The antibody Fv studied here covers a mostly helical surface, with nonpolar patches among charged side chains, on an LpdD-like chaperone-like domain-containing protein from Eubacteriales. All structures and outcomes are computed, and none has been tested in the laboratory.

The target, possibly one domain of that protein, is: MEDMIEIKRTKGRVSLKLNAIHLGEDLCIIITGGDRPHLGAITVGSKDVEASTFCFPKHKEDHITKVLYELFTASFDKNIVLCCGIHVDKIMKSEIDAISALCIEMIEELKSIINV

The starting design is: VH: QVQLQESGPGLVKPSETLSLTCTVSGGSVSDKYILLGWIRQPPGKGLEWIGSIDYSGSTYYNPSLKSRVTISVDTSKNQFSLKMNSMTAADTAVYYCARLLIPYFDDDEEVIRVFVDYWGQGTLVTVSS VL: QSALTQPPSVSGAPGQRVAISCTGSSAYIGADNVVHWYQQLPRTAPKLLIYGNTIRLSGVPDRFSGSQSGTSASLVITGLQPEDEADYFCQSFNPSTKITVFGTGTKVTVL

The predicted pose of the binder on its target:
Amino acid sequence: MEDMIEIKRTKGRVSLKLNAIHLGEDLCIIITGGDRPHLGAITVGSKDVEASTFCFPKHKEDHITKVLYELFTASFDKNIVLCCGIHVDKIMKSEIDAISALCIEMIEELKSIINV
Amino acid sequence: QVQLQESGPGLVKPSETLSLTCTVSGGSVSDKYILLGWIRQPPGKGLEWIGSIDYSGSTYYNPSLKSRVTISVDTSKNQFSLKMNSMTAADTAVYYCARLLIPYFDDDEEVIRVFVDYWGQGTLVTVSS
Amino acid sequence: QSALTQPPSVSGAPGQRVAISCTGSSAYIGADNVVHWYQQLPRTAPKLLIYGNTIRLSGVPDRFSGSQSGTSASLVITGLQPEDEADYFCQSFNPSTKITVFGTGTKVTVL
Repeated sequence: MEDMIEIKRTKGRVSLKLNAIHLGEDLCIIITGGDRPHLGAITVGSKDVEASTFCFPKHKEDHITKVLYELFTASFDKNIVLCCGIHVDKIMKSEIDAISALCIEMIEELKSIINV
Repeated sequence: QVQLQESGPGLVKPSETLSLTCTVSGGSVSDKYILLGWIRQPPGKGLEWIGSIDYSGSTYYNPSLKSRVTISVDTSKNQFSLKMNSMTAADTAVYYCARLLIPYFDDDEEVIRVFVDYWGQGTLVTVSS
Repeated sequence: QSALTQPPSVSGAPGQRVAISCTGSSAYIGADNVVHWYQQLPRTAPKLLIYGNTIRLSGVPDRFSGSQSGTSASLVITGLQPEDEADYFCQSFNPSTKITVFGTGTKVTVL
């Protein structure tokens, strides 16, 4: 029944969504949001496999995707793919800080939901 | 998963140089989002950040210690090191190596936060009088 | 020397509420900066408890909460438990100087 998990967070004009899908013991996590969601970066790995990150041209999500990967895999040892695609037009620095904090909050909530 | 392990002498004579090494397993020491740091705690006292080194080799030091501290990294061994000159009794402490992360959404380096995601076990260094 | 000041100790009986303050200059706490909180159990390394003033890490009980107002941050433990007996540190970072600073530390004693 809990094959798909959804977490939402909003602060100001920034709305984010995390979806997590179980692939058996492995996990696919997708974080999207802002006014024009897209696919910006993907990190793949596990605790014993060095992570690999792709960032599509003109996207900067690889930074937060790597940080969230590190936080999640501190307590999760199976295979994971983590995708991030967030776009906010004319984003302010305070909104970048808020997006980072909301992403971390959603990842920590996910860890709590899957009991890791 | 990531583990940090300090190694080095537990006893140092006054005026000599402390040399500690941290070995990192299960994770990277060389990534834009990673800082490698040293933090100490005198017995019964609080935490004092000594310094950090980033992936490019740039170092950042506590101003009160800067004149006698060197941090370096050896990526081929997945290790980083602390050298602290002119040790005194006031430098007796548990020394932790640490991995810090820089969590931000955009590659705008003017907005930088850091937090410690992994600590070593800590090693007591005693400076004998 | 520390730019972040905490009370040296607080205590409470099981079930009570304790609060730990962390105060500093606007360079470390304020509209443009945040603190993180660490728990250090006896004879162990610290562990991140709260990120960015308010965000509990996975496994941290709901009785822990953080907040920030002005140049002060606060960690509150409601329903205090014996296992909460530990040292607690706030931590911040100054982007202009690249200096990391820990608070002076607070020992929580459970009576």

Heavy and light chain residues carry H: and L:, target residues have no prefix, and numbering is sequential along each chain. Each design is built on and compared with the incumbent, the best so far.

How does H:Glu110Pro + L:Ile55Phe fare? It comes out far behind in the prediction. In the incumbent, H:Glu110 only grazes Lys93, while L:Ile55 in CDR-L2 rests on Ala101 and Glu105. The new design yields no reliable binding pose. Proline may constrain CDR-H3, or phenylalanine may crowd the helix, but the two effects cannot be separated.

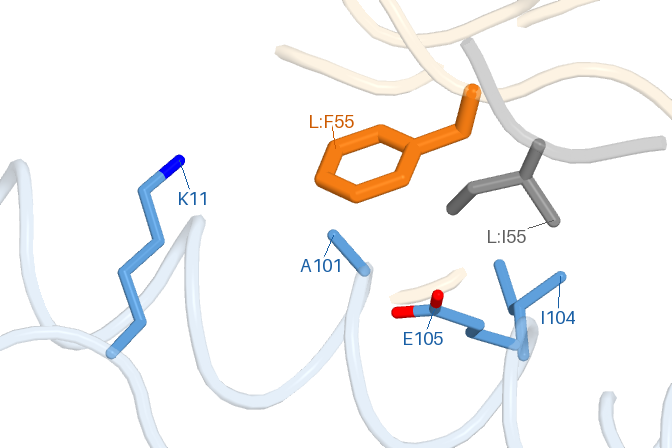
L:Ile55Phe near Ala101, Ile104 and Glu105, with the old side chain gray, the new one orange and target residues blue. These views use one predicted model apiece and draw its polar contacts as dashes; the discussion ignores those that don't recur across predictions.

What comes of H:Tyr33Ser + H:Asp107Gln? The prediction puts it far behind. H:Tyr33 in CDR-H1 hydrogen-bonds to Asp62 and lies against His63 and Lys66, whereas serine offers only a hydrogen bond to His63. H:Gln107 makes a backbone hydrogen bond to Lys60 and meets Ile91, where aspartate merely brushed Lys60 and His63. Losing the ring may outweigh these gains, though neither substitution is isolated.

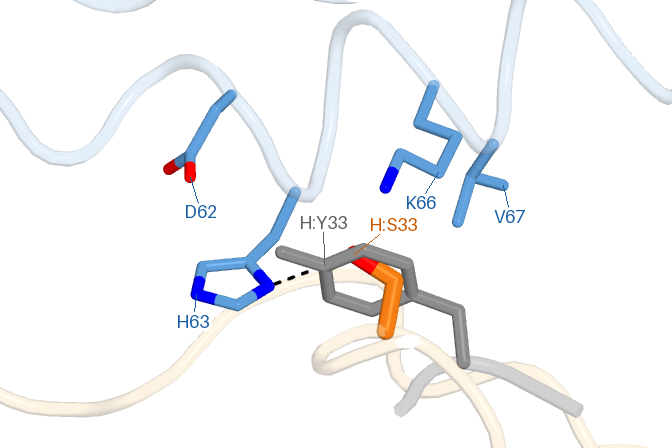
H:Tyr33Ser with Asp62, His63, Lys66 and Val67.

Does H:Asp108Arg change anything? It comes out about level, and the incumbent stays. Neither side chain holds a steady target contact from this CDR-H3 position, which probably explains why reversing the charge matters so little.

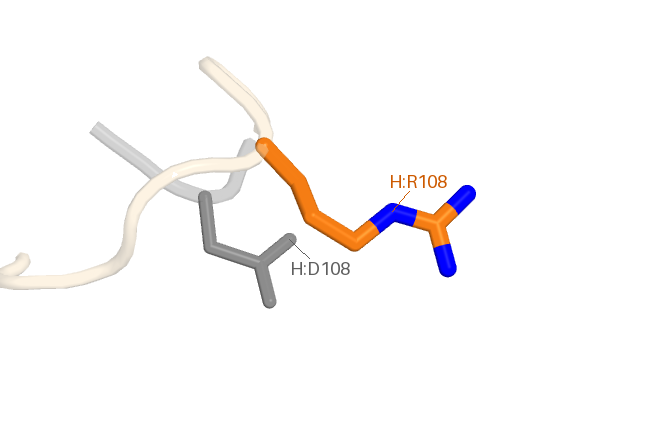
H:Asp108Arg, with the old binder overlaid on the new pose and no target residue near enough to draw.

Where does H:Tyr33Ser + H:Arg99Gln land? Far behind in the prediction, with no dependable pose. The pair removes both the tyrosine ring and the charge that lets H:Arg99 in CDR-H3 form a salt bridge with Glu70. Either loss could be responsible.

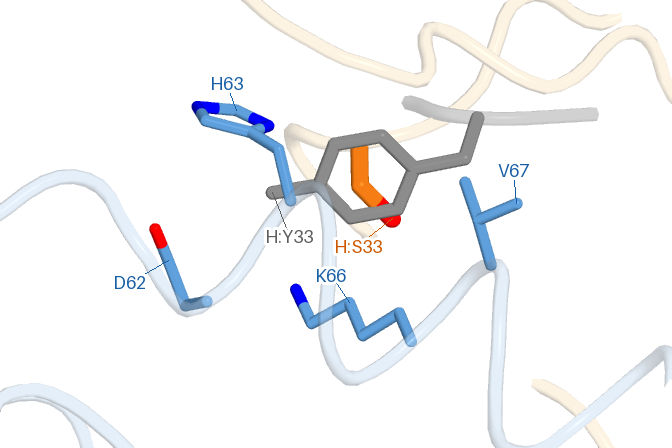
H:Tyr33Ser beside Asp62, His63, Lys66 and Val67.

What about H:Arg99Tyr alone? This design comes out behind. The salt bridge to Glu70 gives way to a glancing touch, suggesting that a neutral ring is a poor substitute for a positive charge opposite this carboxylate.

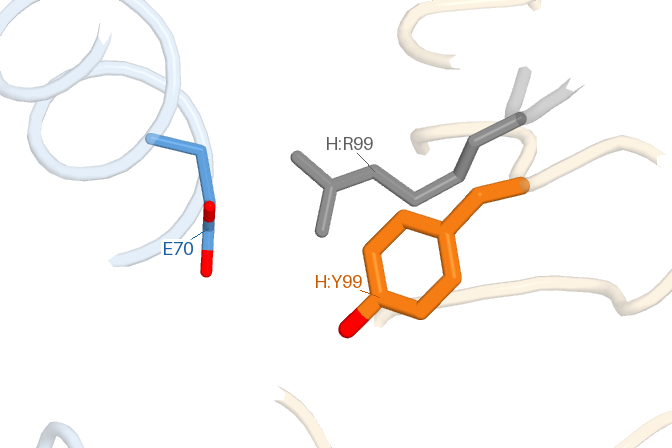
H:Arg99Tyr and Glu70.

How does H:Tyr33Arg compare? It falls far behind in the prediction. The tyrosine's contacts with Asp62, His63 and Lys66 are replaced by no trustworthy pose at all. Arginine could in principle pair with Asp62, but it would also bring positive charge near Lys66. Like serine, it lacks the aromatic ring that this site appears to favor.

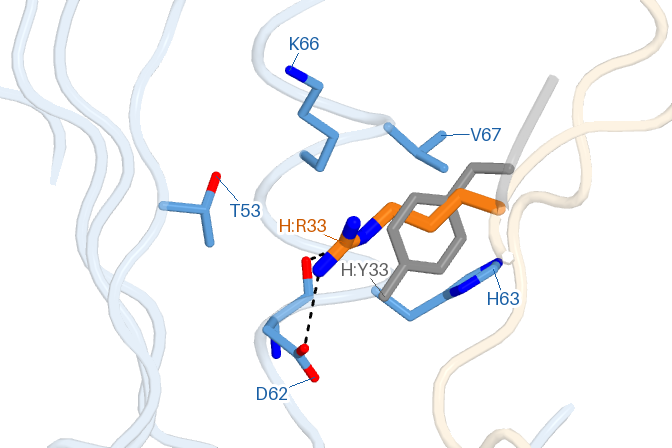
H:Tyr33Arg among Thr53, Asp62, His63, Lys66 and Val67.

What happens with H:Tyr33Arg + L:Leu57His? This design finishes far behind, again without a settled pose. L:Leu57 in CDR-L2 ordinarily leans on Glu108. Since H:Tyr33Arg is so damaging alone, the result says little about histidine, except that it provides no rescue.

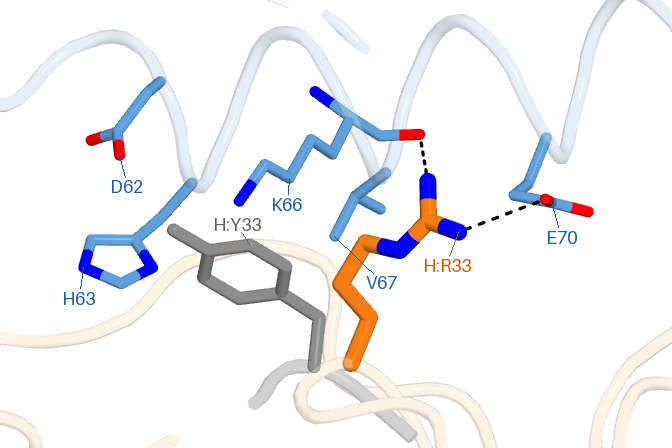
H:Tyr33Arg with Asp62, His63, Lys66, Val67 and Glu70.

And H:Arg99His? The prediction places it behind. Histidine is shorter and mostly uncharged at neutral pH, and it makes no lasting contact where arginine bridged to Glu70. Elsewhere, H:Asp106 gains a backbone hydrogen bond to Lys60, while L:Ser58 loses its bond to the Val116 backbone. As with tyrosine, the missing salt bridge is the likely cost.

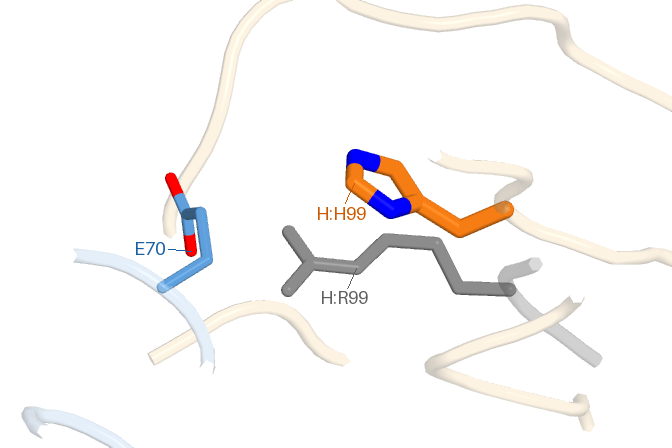
H:Arg99His and Glu70.

What does L:Leu57Phe do? It comes out far behind. Leucine sits against Glu108, whereas phenylalanine only skims Ala74, Glu108 and Lys111, and L:Ile55 loses Ala101. CDR-H3 picks up contacts with Leu71, Ala101 and Ile104, so the rigid ring may be shifting the Fv into a less favorable fit.

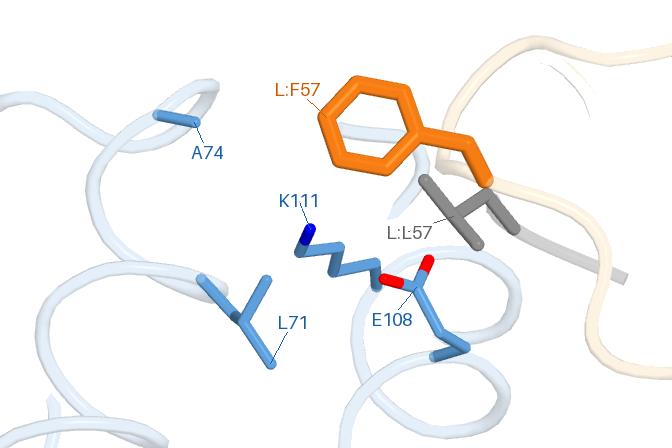
L:Leu57Phe near Leu71, Ala74, Glu108 and Lys111.

Where does H:Arg113Tyr stand? Far behind in the prediction, with no credible pose. H:Arg113 in CDR-H3 forms a salt bridge with Asp97, which tyrosine cannot reproduce. That charge pair plausibly helps hold the long loop against the helix.

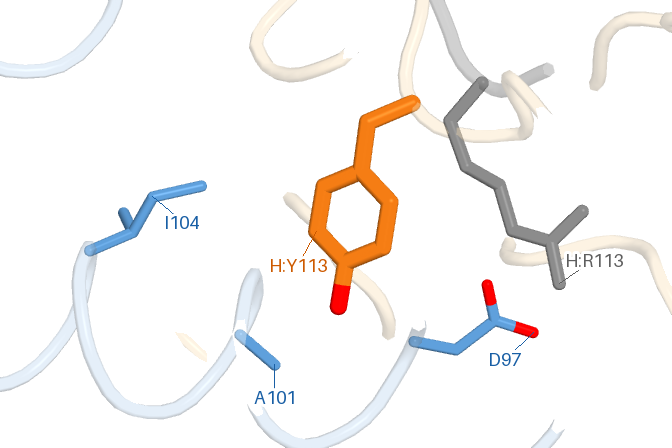
H:Arg113Tyr with Asp97, Ala101 and Ile104.

How does H:Phe105Trp + H:Arg113Leu turn out? It trails far behind, and its pose is uncertain. H:Phe105 nestles against Glu61 and the nonpolar cluster of Ile86, Ile96 and Ile99. Tryptophan might overfill that space, but leucine also removes the charge facing Asp97, so the larger ring cannot be judged separately.

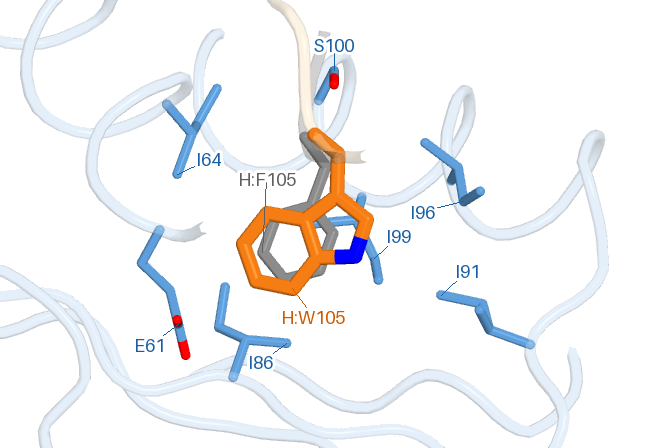
H:Phe105Trp amid Glu61, Ile64, Ile86, Ile91, Ile96, Ile99 and Ser100.

What is the effect of H:Glu110Asn? It comes out ahead in the prediction and becomes the incumbent. Glutamate hardly reached Lys93, and asparagine has no steady contact of its own. The gains lie elsewhere: H:Leu101 meets Leu71, and H:Tyr104 rests on and hydrogen-bonds to Asp97. Removing a charge from this acidic stretch of CDR-H3 may let the loop settle differently.

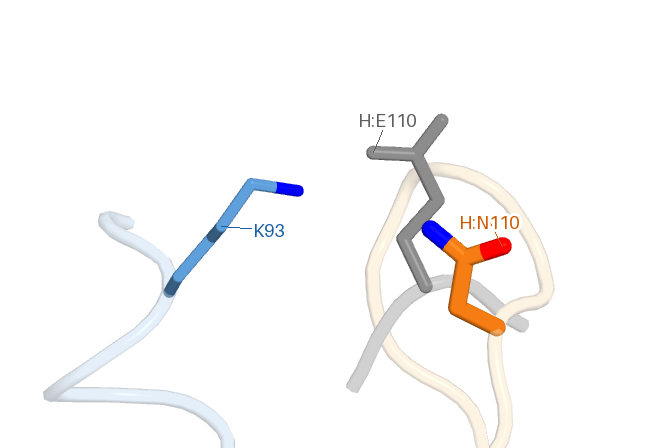
H:Glu110Asn and Lys93.

How does L:Tyr51Leu perform? The prediction leaves it far behind. Both side chains touch Ile104 from this framework position, so that contact alone does not explain the drop. Although H:Lys32 gains a salt bridge to Asp62, H:Ile102 loses a backbone hydrogen bond to His63, and H:Tyr104 no longer lies against Asp97 and Ser100. The ring at L:51 may help support CDR-H3.

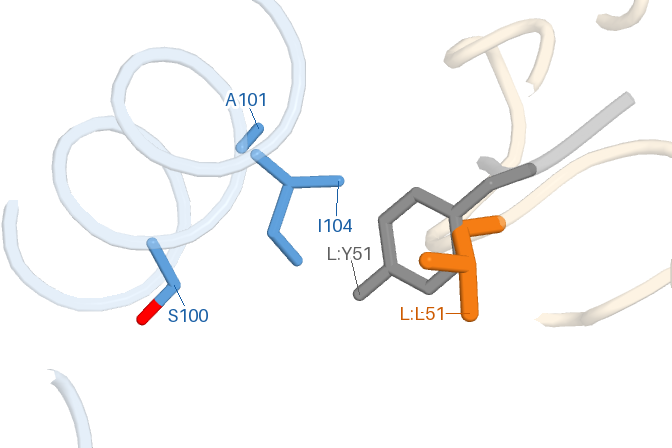
L:Tyr51Leu beside Ser100, Ala101 and Ile104.

What follows from H:Tyr104Lys? This design moves ahead in the prediction and takes over as incumbent, retaining H:Asn110. Tyrosine lay along Ile96, Asp97 and Ser100; lysine instead rests on His63, and its backbone hydrogen-bonds to that of Ile64. CDR-H1 also engages further, with H:Lys32 bridging to Asp62 and H:Tyr33 reaching Thr53, although H:Leu101 loses Leu71. The lysine forms no salt bridge itself, so the benefit probably comes from repositioning the loop.

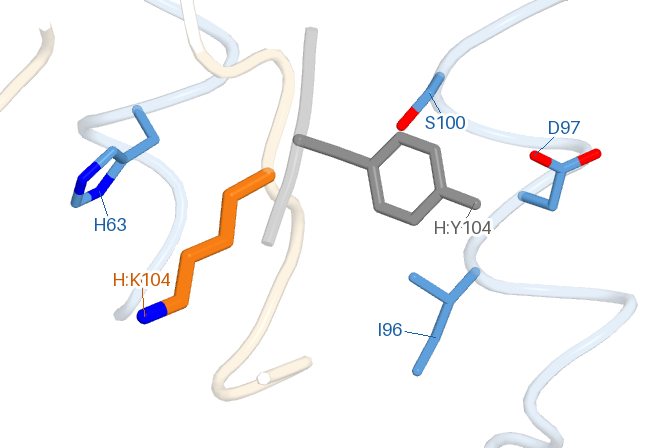
H:Tyr104Lys with His63, Ile96, Asp97 and Ser100.

How does H:Pro103Val + L:Ile55Val compare? It comes out ahead, and both substitutions join the incumbent. H:Val103 keeps proline's contact with Val67 but drops its backbone hydrogen bond to Ser100. L:Val55 covers Ala101, Ile104 and Glu105, just as isoleucine did. Elsewhere, H:Ile102 gains His63, H:Asp106 gains Ile96 and H:Val111 gains Lys93, while H:Arg99 is no longer close to the like-charged Lys66. Freeing the loop from proline may help, but neither substitution can claim the credit alone.

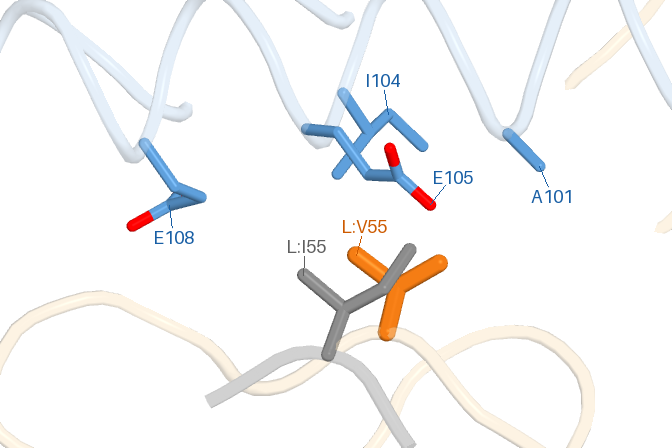
L:Ile55Val against Ala101, Ile104, Glu105 and Glu108.

The best design overall therefore carries H:Pro103Val + H:Tyr104Lys + H:Glu110Asn + L:Ile55Val. It comes out far ahead of the start in the prediction, with a confidently modelled interface.

Its sequence is: VH: QVQLQESGPGLVKPSETLSLTCTVSGGSVSDKYILLGWIRQPPGKGLEWIGSIDYSGSTYYNPSLKSRVTISVDTSKNQFSLKMNSMTAADTAVYYCARLLIVKFDDDENVIRVFVDYWGQGTLVTVSS VL: QSALTQPPSVSGAPGQRVAISCTGSSAYIGADNVVHWYQQLPRTAPKLLIYGNTVRLSGVPDRFSGSQSGTSASLVITGLQPEDEADYFCQSFNPSTKITVFGTGTKVTVL

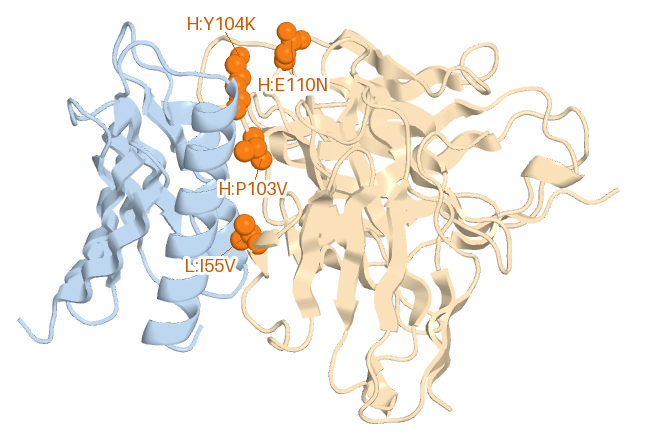
The whole final complex, with the target pale blue, the binder pale orange and the side chains that differ from the start as orange spheres.

What does this target want from a binder? The predictions favor tyrosine at H:33 against Asp62, His63 and Lys66, and arginines at H:99 and H:113 opposite Glu70 and Asp97. On the light chain, they favor tyrosine at L:51, leucine at L:57 and a compact branched side chain at L:55. H:Phe105 occupies the isoleucine cluster in the best model, while H:Asp31, H:Lys32, H:Asp106 and H:Asp107 add salt bridges with Lys66, Asp62 and Lys60, though none of these is varied alone.

The modelled gains come mainly with changes inside CDR-H3: neutral asparagine at H:110, lysine at H:104 and, together with L:Val55, valine at H:103. The predictions argue against giving up the rings at H:33 and L:51, neutralizing either arginine, or placing phenylalanine at L:57.